The binder covers a largely hydrophobic surface on the helices of a phasin family protein from Sphingomonas, along with the short loop between them. Binding is assessed here by calculation alone, so every structure and outcome is computed rather than measured.

Target sequence: MVDINEFANKAKEAFDEKIADPARKAHLKFVEGGSNLGLRMLDQAESNTREAFAAMRQVASAQDLSQVMKIQGDFIREQSNRSVNQAREIGELIMKFGREVVTPTKEE

Starting minibinder, 71 residues: MTEEELVQELADLVDELKSRELKPEAMEVIANALEFAASAIGGLSPSTRRAMRRLIRDYREEARRRIEAAE

Predicted starting complex, target first:
């Protein structure tokens, strides 16, 4: 004799296990991954600010035009390198978060 | 650093630069270097960017005054 309530409970349990729980885990990983990306971007902005003012202080202390040109040239090169590395770092974090959301790890 | 602290820091640097006996052409190169470095700072409010640009503009105006005084 089939109990309609028992069948409904098993169907709900299967939905929760196979659909609802994986979706919730994926959402939590996406939120966690987004928070780490935000913290990295804040850290990069803080580094850019620090280096910009370091260059400004060096310019303010320069004794002649040749020193100013060297400081500016060095900062342009350093900022270019920093920007490339920062873009690479952000891209890697985005790719990592995307993989974790799409392919949840199986618990053992 | 807060945005207010960044503006004050630049103001202090500009005041120090104005106290130096620099030739106007050197001052213009310095102003360009300061402007480029400031442009690398992200996430600033419009009012803060405006304040920083005004400080650099004031320095360029001092350079212009020294050109006029040299005639």
């Amino acid at each position: 004799m089939v109990d309609i309530n028992e069948f409904a409970n098993k169907a709900k349990e299967a939905f929760d296990e196979k659909i609802a729980d994986p979706a919730r885990k994926a959402h939590l990983k996406f939120v966690e991954g987004g928070s780490n990306l935000g913290l990295r971007m804040l850290d990069q902005a803080e580094s850019n600010t620090r280096e910009a003012f370091a260059a400004m202080r060096q310019v303010a202390s320069a004794q002649d035009l040749s020193q100013v040109m060297k400081i500016q040239g060095d900062f342009i090169r350093e900022q270019s390198n920093r920007s490339v590395n920062q873009a690479r770092e952000i891209g890697e974090l985005i790719m990592k978060f995307g993989r974790e959301v799409v392919t949840p790890t199986k618990e053992e | 650093m807060t945005e207010e602290e960044l503006v004050q820091e630049l103001a202090d640097l500009v005041d120090e630069l104005k106290s130096r006996e620099l030739k106007p052409e050197a001052m213009e190169v310095i102003a360009n270097a300061l402007e480029f470095a400031a442009s690398a700072i992200g996430g600033l409010s419009p009012s803060t960017r405006r304040a920083m640009r005004r400080l650099i503009r004031d320095y360029r105006e001092e350079a212009r005054r020294r050109i006029e005084a040299a005639e």

The binder's first helix lies along target Thr49, Phe53, Met56, Arg57 and Ala60. Its second helix shares Met56 and reaches across to Ala52, Val59, Leu65, Val68, Gln72, Phe75, Ile76 and Gln79. Each variant is compared with its parent, the best design so far, and all substitutions are in the binder.

## Variant 1: F36Y

Binder Phe36, in the second helix, rests against target Phe75 and Ile76, and F36Y adds a hydroxyl to its ring. The calculation disfavors the change and finds no reliable binding arrangement. A polar group may be costly beside these nonpolar residues, but without a dependable structure that remains conjecture.

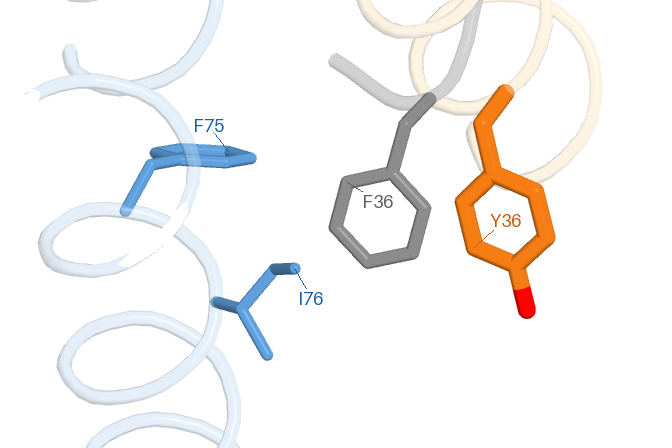
F36Y overlaid on the parent's pose near target Phe75 and Ile76, with the old side chain gray, the new one orange and target residues blue. Only one of the repeated predictions is pictured each time, with dashes for its possible hydrogen bonds; a bond that most other predictions lack is treated as absent in the text.

## Variant 2: L17D and I30N

Binder Leu17, in the first helix, touches target Ala60, while Ile30, in the second, meets target Val59 and Val68. The predicted effect of L17D with I30N is negative, and the binder's placement becomes uncertain. Both substitutions put polar groups against hydrocarbon, which offers no replacement for hydrogen bonds to water. Either could be responsible.

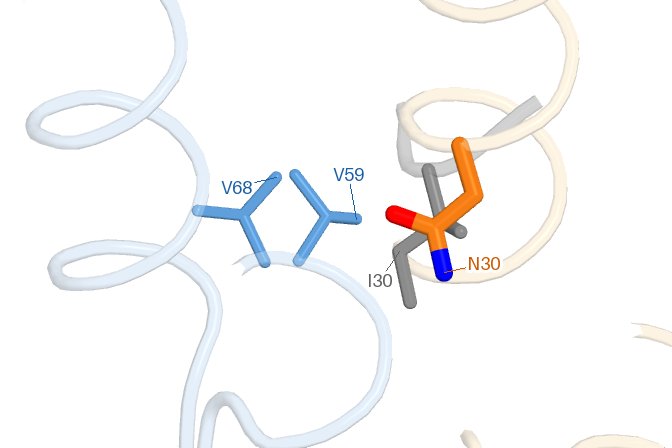
I30N overlaid on the parent's pose, with target Val59 and Val68.

## Variant 3: A37K

Binder Ala37 points its methyl group from the second helix toward target Ala52, Met56 and Phe75. A37K is disfavored by the calculation, with no well-defined complex. Lysine is long and charged, so it probably suits neither the size nor the chemistry of this nonpolar niche.

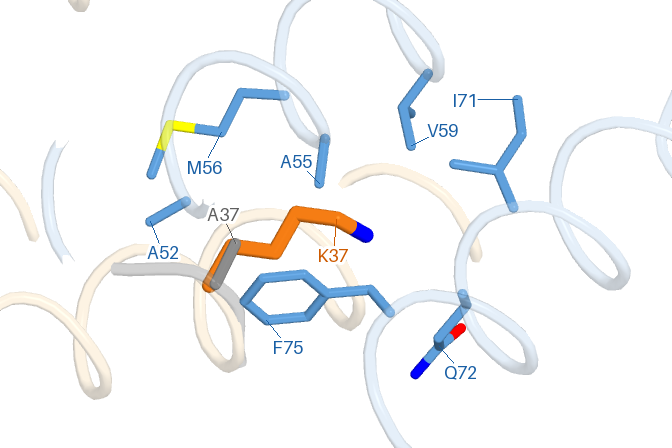
A37K overlaid on the parent's pose, with target residues including Ala52, Met56 and Phe75.

## Variant 4: R20V and A40Q

Binder Arg20, in a loop, hydrogen-bonds to the backbone of target Ala60, and Ala40, in the second helix, sits against target Phe75 and Gln79. Together, R20V and A40Q have a negative predicted effect and leave the pose unresolved. Valine's side chain cannot donate a hydrogen bond, and glutamine may crowd Phe75, but the two costs cannot be separated.

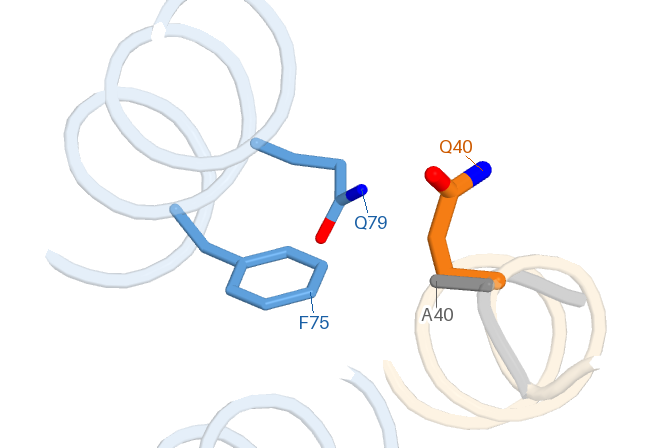
A40Q overlaid on the parent's pose, with target Phe75 and Gln79.

## Variant 5: L6K

Binder Leu6, early in the first helix, lies against target Thr49 and Phe53. The calculation strongly favors L6K, and this variant becomes the parent.

Lys6 keeps both contacts, and binder Met1 now also reaches Phe53. Lysine's methylene groups can cover an aromatic ring while its charged tip stays in water, which may suit the edge of an interface. The added Met1 contact could also contribute.

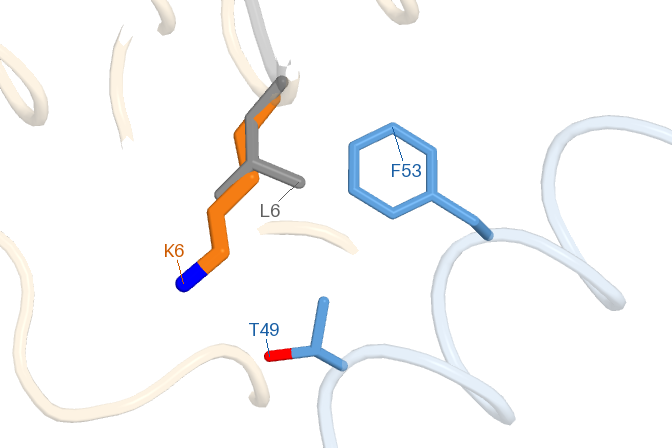
L6K beside target Thr49 and Phe53.

## Variant 6: L13Q and A40N

Binder Leu13, midway along the first helix, contacts target Met56 and Arg57, and Ala40 contacts target Phe75 and Gln79. The predicted effect of L13Q with A40N is strongly negative, and no convincing complex emerges. Each places an amide where a nonpolar side chain was packed, and asparagine is also a poor helix former. Their individual shares are unknown.

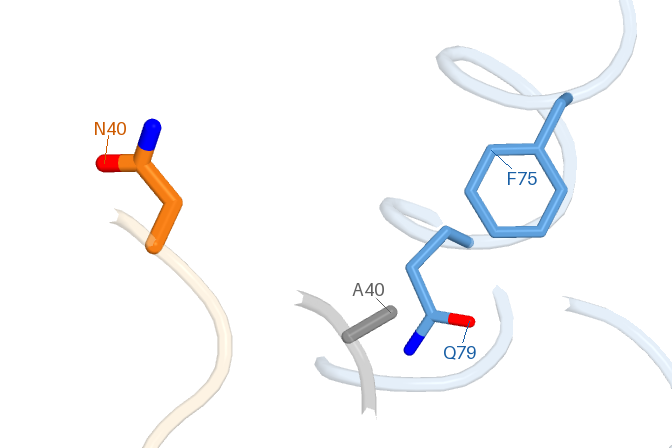
A40N overlaid on the parent's pose, with target Phe75 and Gln79.

## Variant 7: A37K

A37K now enters the parent carrying Lys6, where binder Ala37 touches target Met56 and Phe75. It is heavily disfavored, and the binder cannot be placed reliably. The gain made in the first helix apparently does not offset a bulky charge in the second.

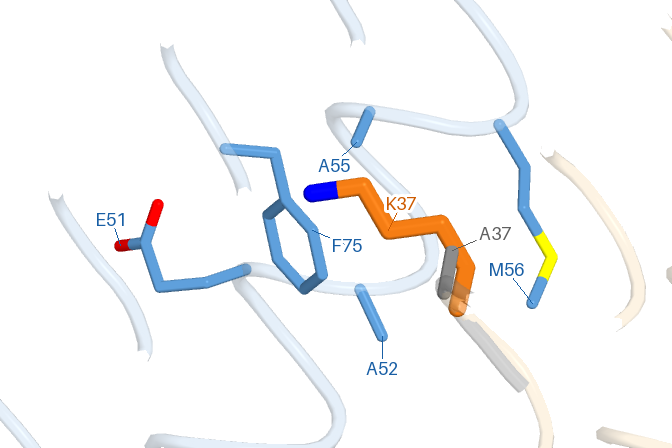
A37K overlaid on the parent's pose, with target residues including Met56 and Phe75.

## Variant 8: M1I and L10F

Binder Met1, at the chain's tip, leans on target Phe53, while Leu10, in the first helix, only grazes Phe53 and Met56. The calculation strongly disfavors M1I with L10F and gives no trustworthy pose. Both new residues are hydrophobic, so shape is the likelier problem: isoleucine lacks methionine's reach, and a phenyl ring may not fit at position 10.

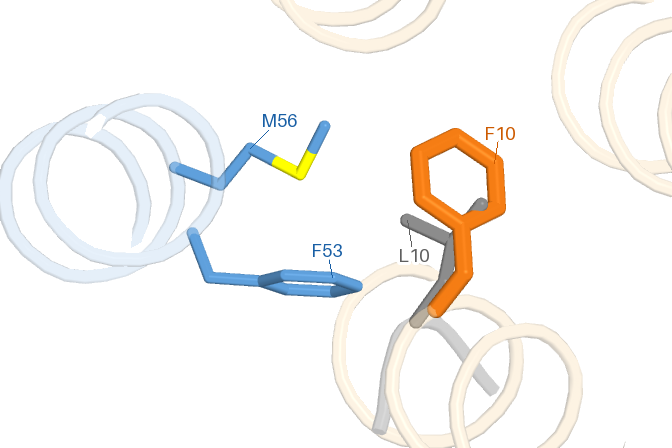
L10F beside target Phe53 and Met56.

## Variant 9: R20H and I41F

In this parent, binder Arg20 hydrogen-bonds to the backbone of target Ala60 and Ala62. Binder Ile41, just past the second helix, nestles against target Thr49, Ala52 and Phe53. R20H with I41F has a large negative predicted effect, leaving the binding mode uncertain. Histidine may be too short to reach the backbone, phenylalanine too broad for isoleucine's space, or both.

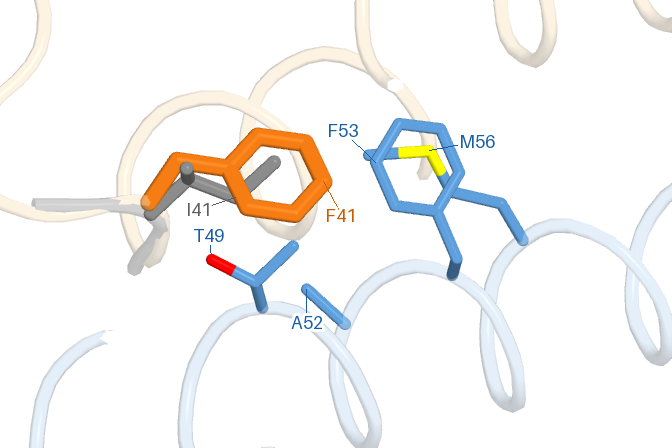
I41F overlaid on the parent's pose, with target Thr49, Ala52, Phe53 and Met56.

## Variant 10: L13I

Binder Leu13 lies against target Met56 and Arg57, and L13I moves its branch one carbon closer to the backbone. This is favored by the calculation, so Ile13 joins Lys6 in the new parent.

Isoleucine touches the same two residues, so the contacts do not explain the gain. It may simply fit more snugly while keeping the position nonpolar.

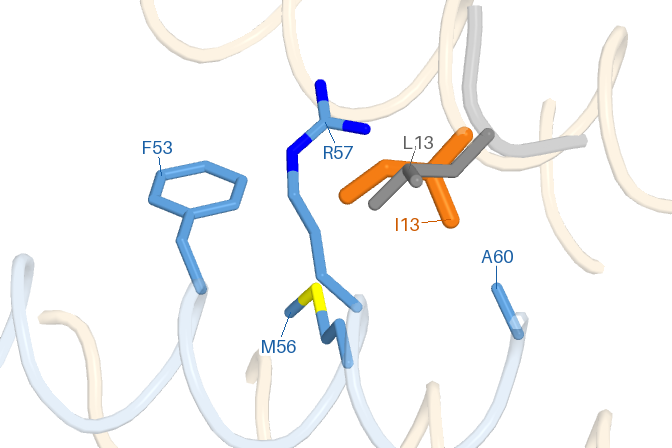
L13I beside target Phe53, Met56, Arg57 and Ala60.

## Variant 11: K6L and A37K

Binder Lys6 covers target Thr49 and Phe53, and Ala37 faces target Ala52, Met56 and Phe75. Combining the reversion K6L with A37K gives a strongly negative predicted effect and no settled pose. Earlier variants cast suspicion on both substitutions, and this pair cannot apportion the loss.

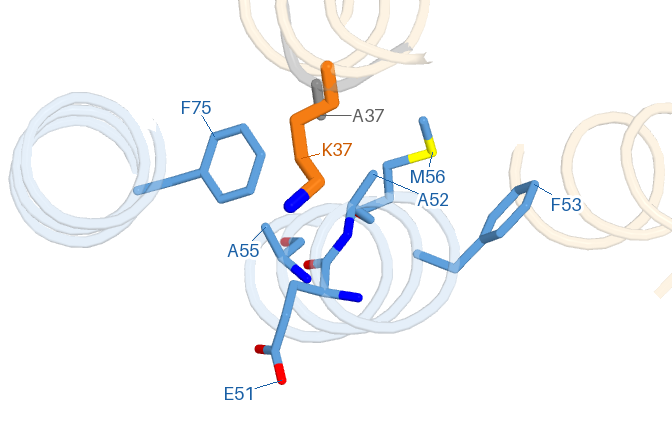
A37K overlaid on the parent's pose, with target residues including Ala52, Met56 and Phe75.

## Variant 12: A37K

Here A37K is made alone in the parent with Lys6 and Ile13, replacing the methyl group that meets target Ala52, Met56 and Phe75. The calculation strongly disfavors it, again without a dependable complex. The same direction in three different parents suggests a local problem, most likely too little room and no partner for the charge.

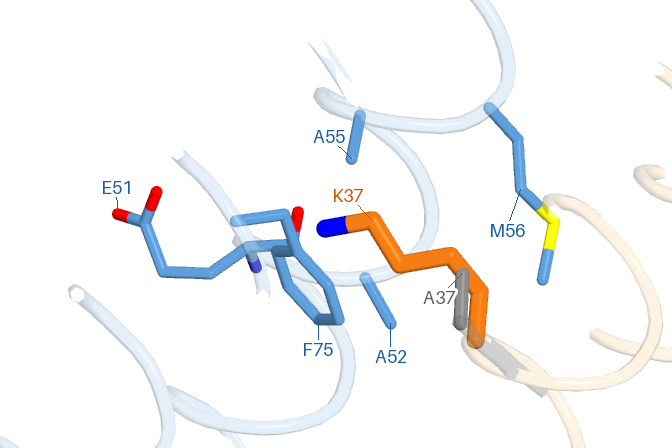
A37K overlaid on the parent's pose, with target Glu51, Ala52, Ala55, Met56 and Phe75.

## Variant 13: K6L

K6L alone restores leucine where binder Lys6 meets target Thr49 and Phe53. The predicted effect is large and negative.

Leu6 retains both contacts. Binder Met1 leaves Phe53, binder Met52 comes against it, and binder Glu9 gains packing with target Arg57. The result mirrors variant 5 and suggests that position 6 influences how the neighboring residues settle around Phe53. Greater hydrophobicity is no guarantee of better predicted binding.

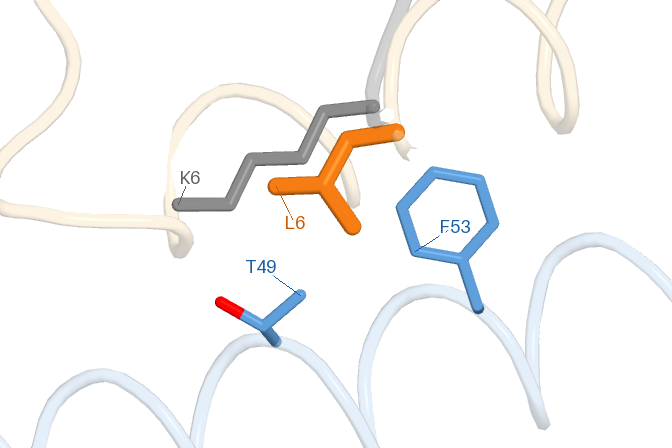
K6L beside target Thr49 and Phe53.

## Variant 14: K6L and A26E

K6L, at the contact with target Thr49 and Phe53, is now paired with A26E in the second helix, where binder Ala26 just brushes target Leu65. The predicted effect is about neutral, and the parent is kept.

Leu6 holds its contacts, and Phe53 again loses binder Met1 while gaining Met52 and, this time, Leu10. Glu26 lies against Leu65, presumably through its methylene groups. Comparison with variant 13 suggests that A26E offsets the reversion, although its effect alongside Lys6 is untested.

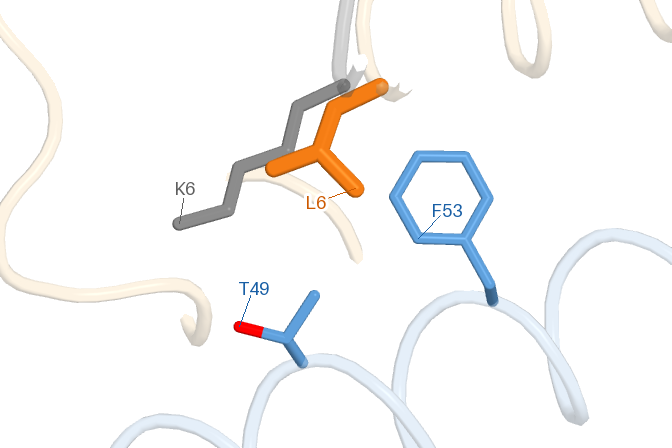
K6L beside target Thr49 and Phe53.

## Variant 15: L22F and F36Y

Binder Leu22, in the loop between the first two helices, has no consistent target contact, while Phe36 rests on target Phe75 and Ile76. The calculation favors L22F with F36Y, and both pass into the new parent.

Phe22 reaches the target loop at Asp64, and Tyr36 preserves the old ring's contacts. The added loop contact is a plausible source of the gain, since F36Y alone was disfavored in variant 1. That parent was different, however, and L22F is not isolated, so neither substitution can take the credit.

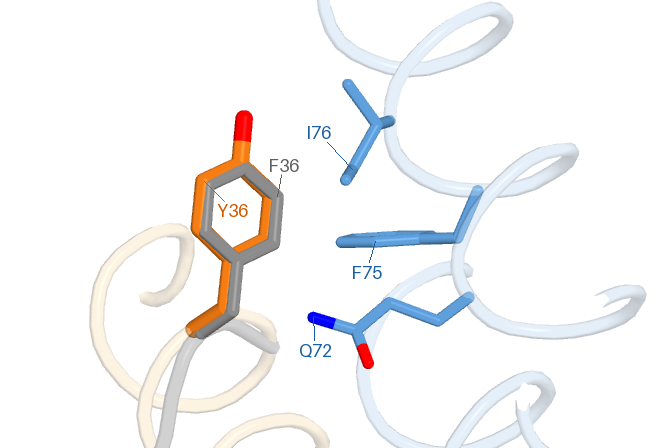
F36Y beside target Gln72, Phe75 and Ile76.

## Variant 16: A38M

Binder Ala38, in the second helix, makes only glancing contact with target Met56. A38M leaves the prediction essentially unchanged and is not carried forward. Methionine also scarcely reaches Met56, which suggests that the extra length is tolerated because it stays mostly outside the interface.

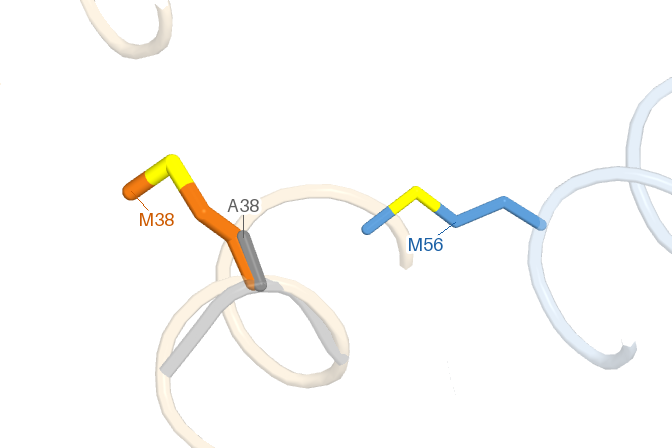
A38M beside target Met56.

## Variant 17: I41R

Binder Ile41 fills the space by target Thr49, Ala52 and Phe53. I41R is sharply disfavored by the calculation, and no credible pose remains. Arginine probably loses isoleucine's compact fit while forcing a charge against a mostly nonpolar patch.

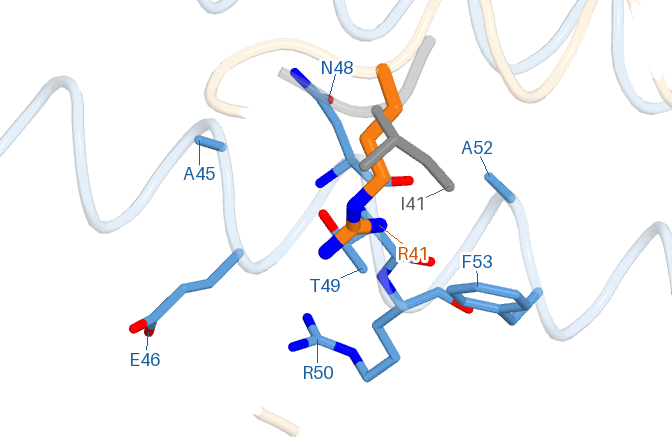
I41R overlaid on the parent's pose, with target residues including Thr49, Ala52 and Phe53.

## Variant 18: I41H

I41H puts an imidazole ring where binder Ile41 meets the same target residues, Thr49, Ala52 and Phe53. The predicted effect is strongly negative, with the complex poorly defined. Histidine is often uncharged, so charge alone is unlikely to explain the losses here. A need for a compact aliphatic shape would fit arginine, histidine and the phenylalanine of variant 9.

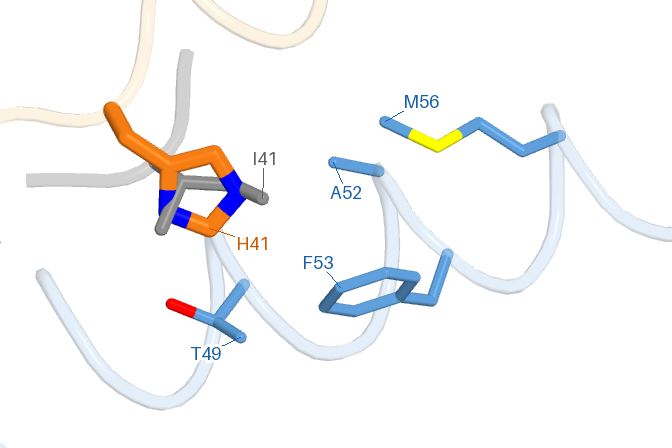
I41H overlaid on the parent's pose, with target Thr49, Ala52, Phe53 and Met56.

## Variant 19: A33S

Binder Ala33, in the second helix, touches target Gln72, and A33S gives it a hydroxyl. The calculation shows no clear preference, so the parent stands. Ser33 keeps the contact and adds a hydrogen bond to Gln72. That bond may only repay the cost of shedding water and of serine's weaker helix propensity.

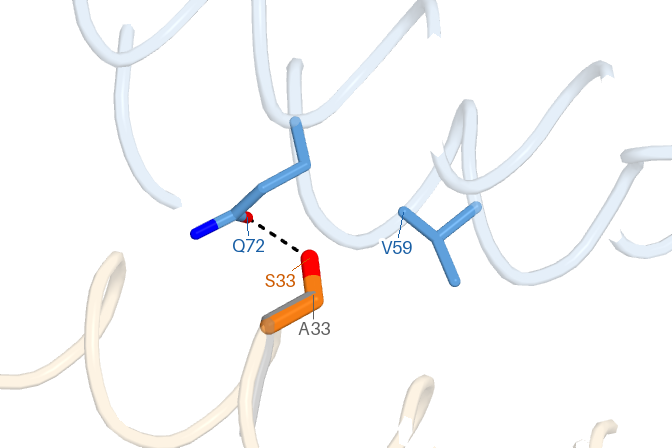
A33S beside target Val59 and Gln72.

## What the predictions favor

The best design comes from variant 15 and carries L6K, L13I, L22F and F36Y. It is strongly favored over the start, and its interface is predicted with confidence.

Final sequence: MTEEEKVQELADIVDELKSREFKPEAMEVIANALEYAASAIGGLSPSTRRAMRRLIRDYREEARRRIEAAE

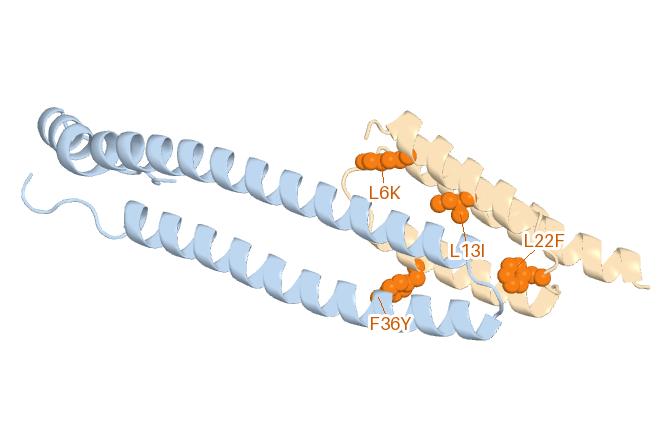
The whole final complex, with the target pale blue, the binder pale orange and side chains that differ from the start as orange spheres.

The predictions favor a closely fitted, nonpolar center. Binder position 13 prefers isoleucine to leucine against target Phe53, Met56 and Arg57. Position 37 suits a small alanine against Ala52, Met56 and Phe75, and position 41 suits isoleucine against Thr49, Ala52 and Phe53. Binder Leu17, Ile30 and Ala40 also appear worth keeping, although they were changed only in pairs.

Around that center, the modelled interface uses longer side chains. Binder Lys6 and Met1 cover target Phe53, Glu9 forms a salt bridge with target Arg57, and Arg20 hydrogen-bonds to the backbone of Ala60 and Ala62. Binder Phe22 and Tyr36 are favored as a pair, contacting target Asp64 and the Phe75 and Ile76 patch, respectively.

The calculations argue against lysine at binder position 37, arginine or histidine at 41, and a lone return to leucine at 6. More tentatively, they discourage polar replacements at 13, 17, 30 and 40. Extra bulk at 38 and an added hydrogen bond at 33 are tolerated but bring no predicted gain.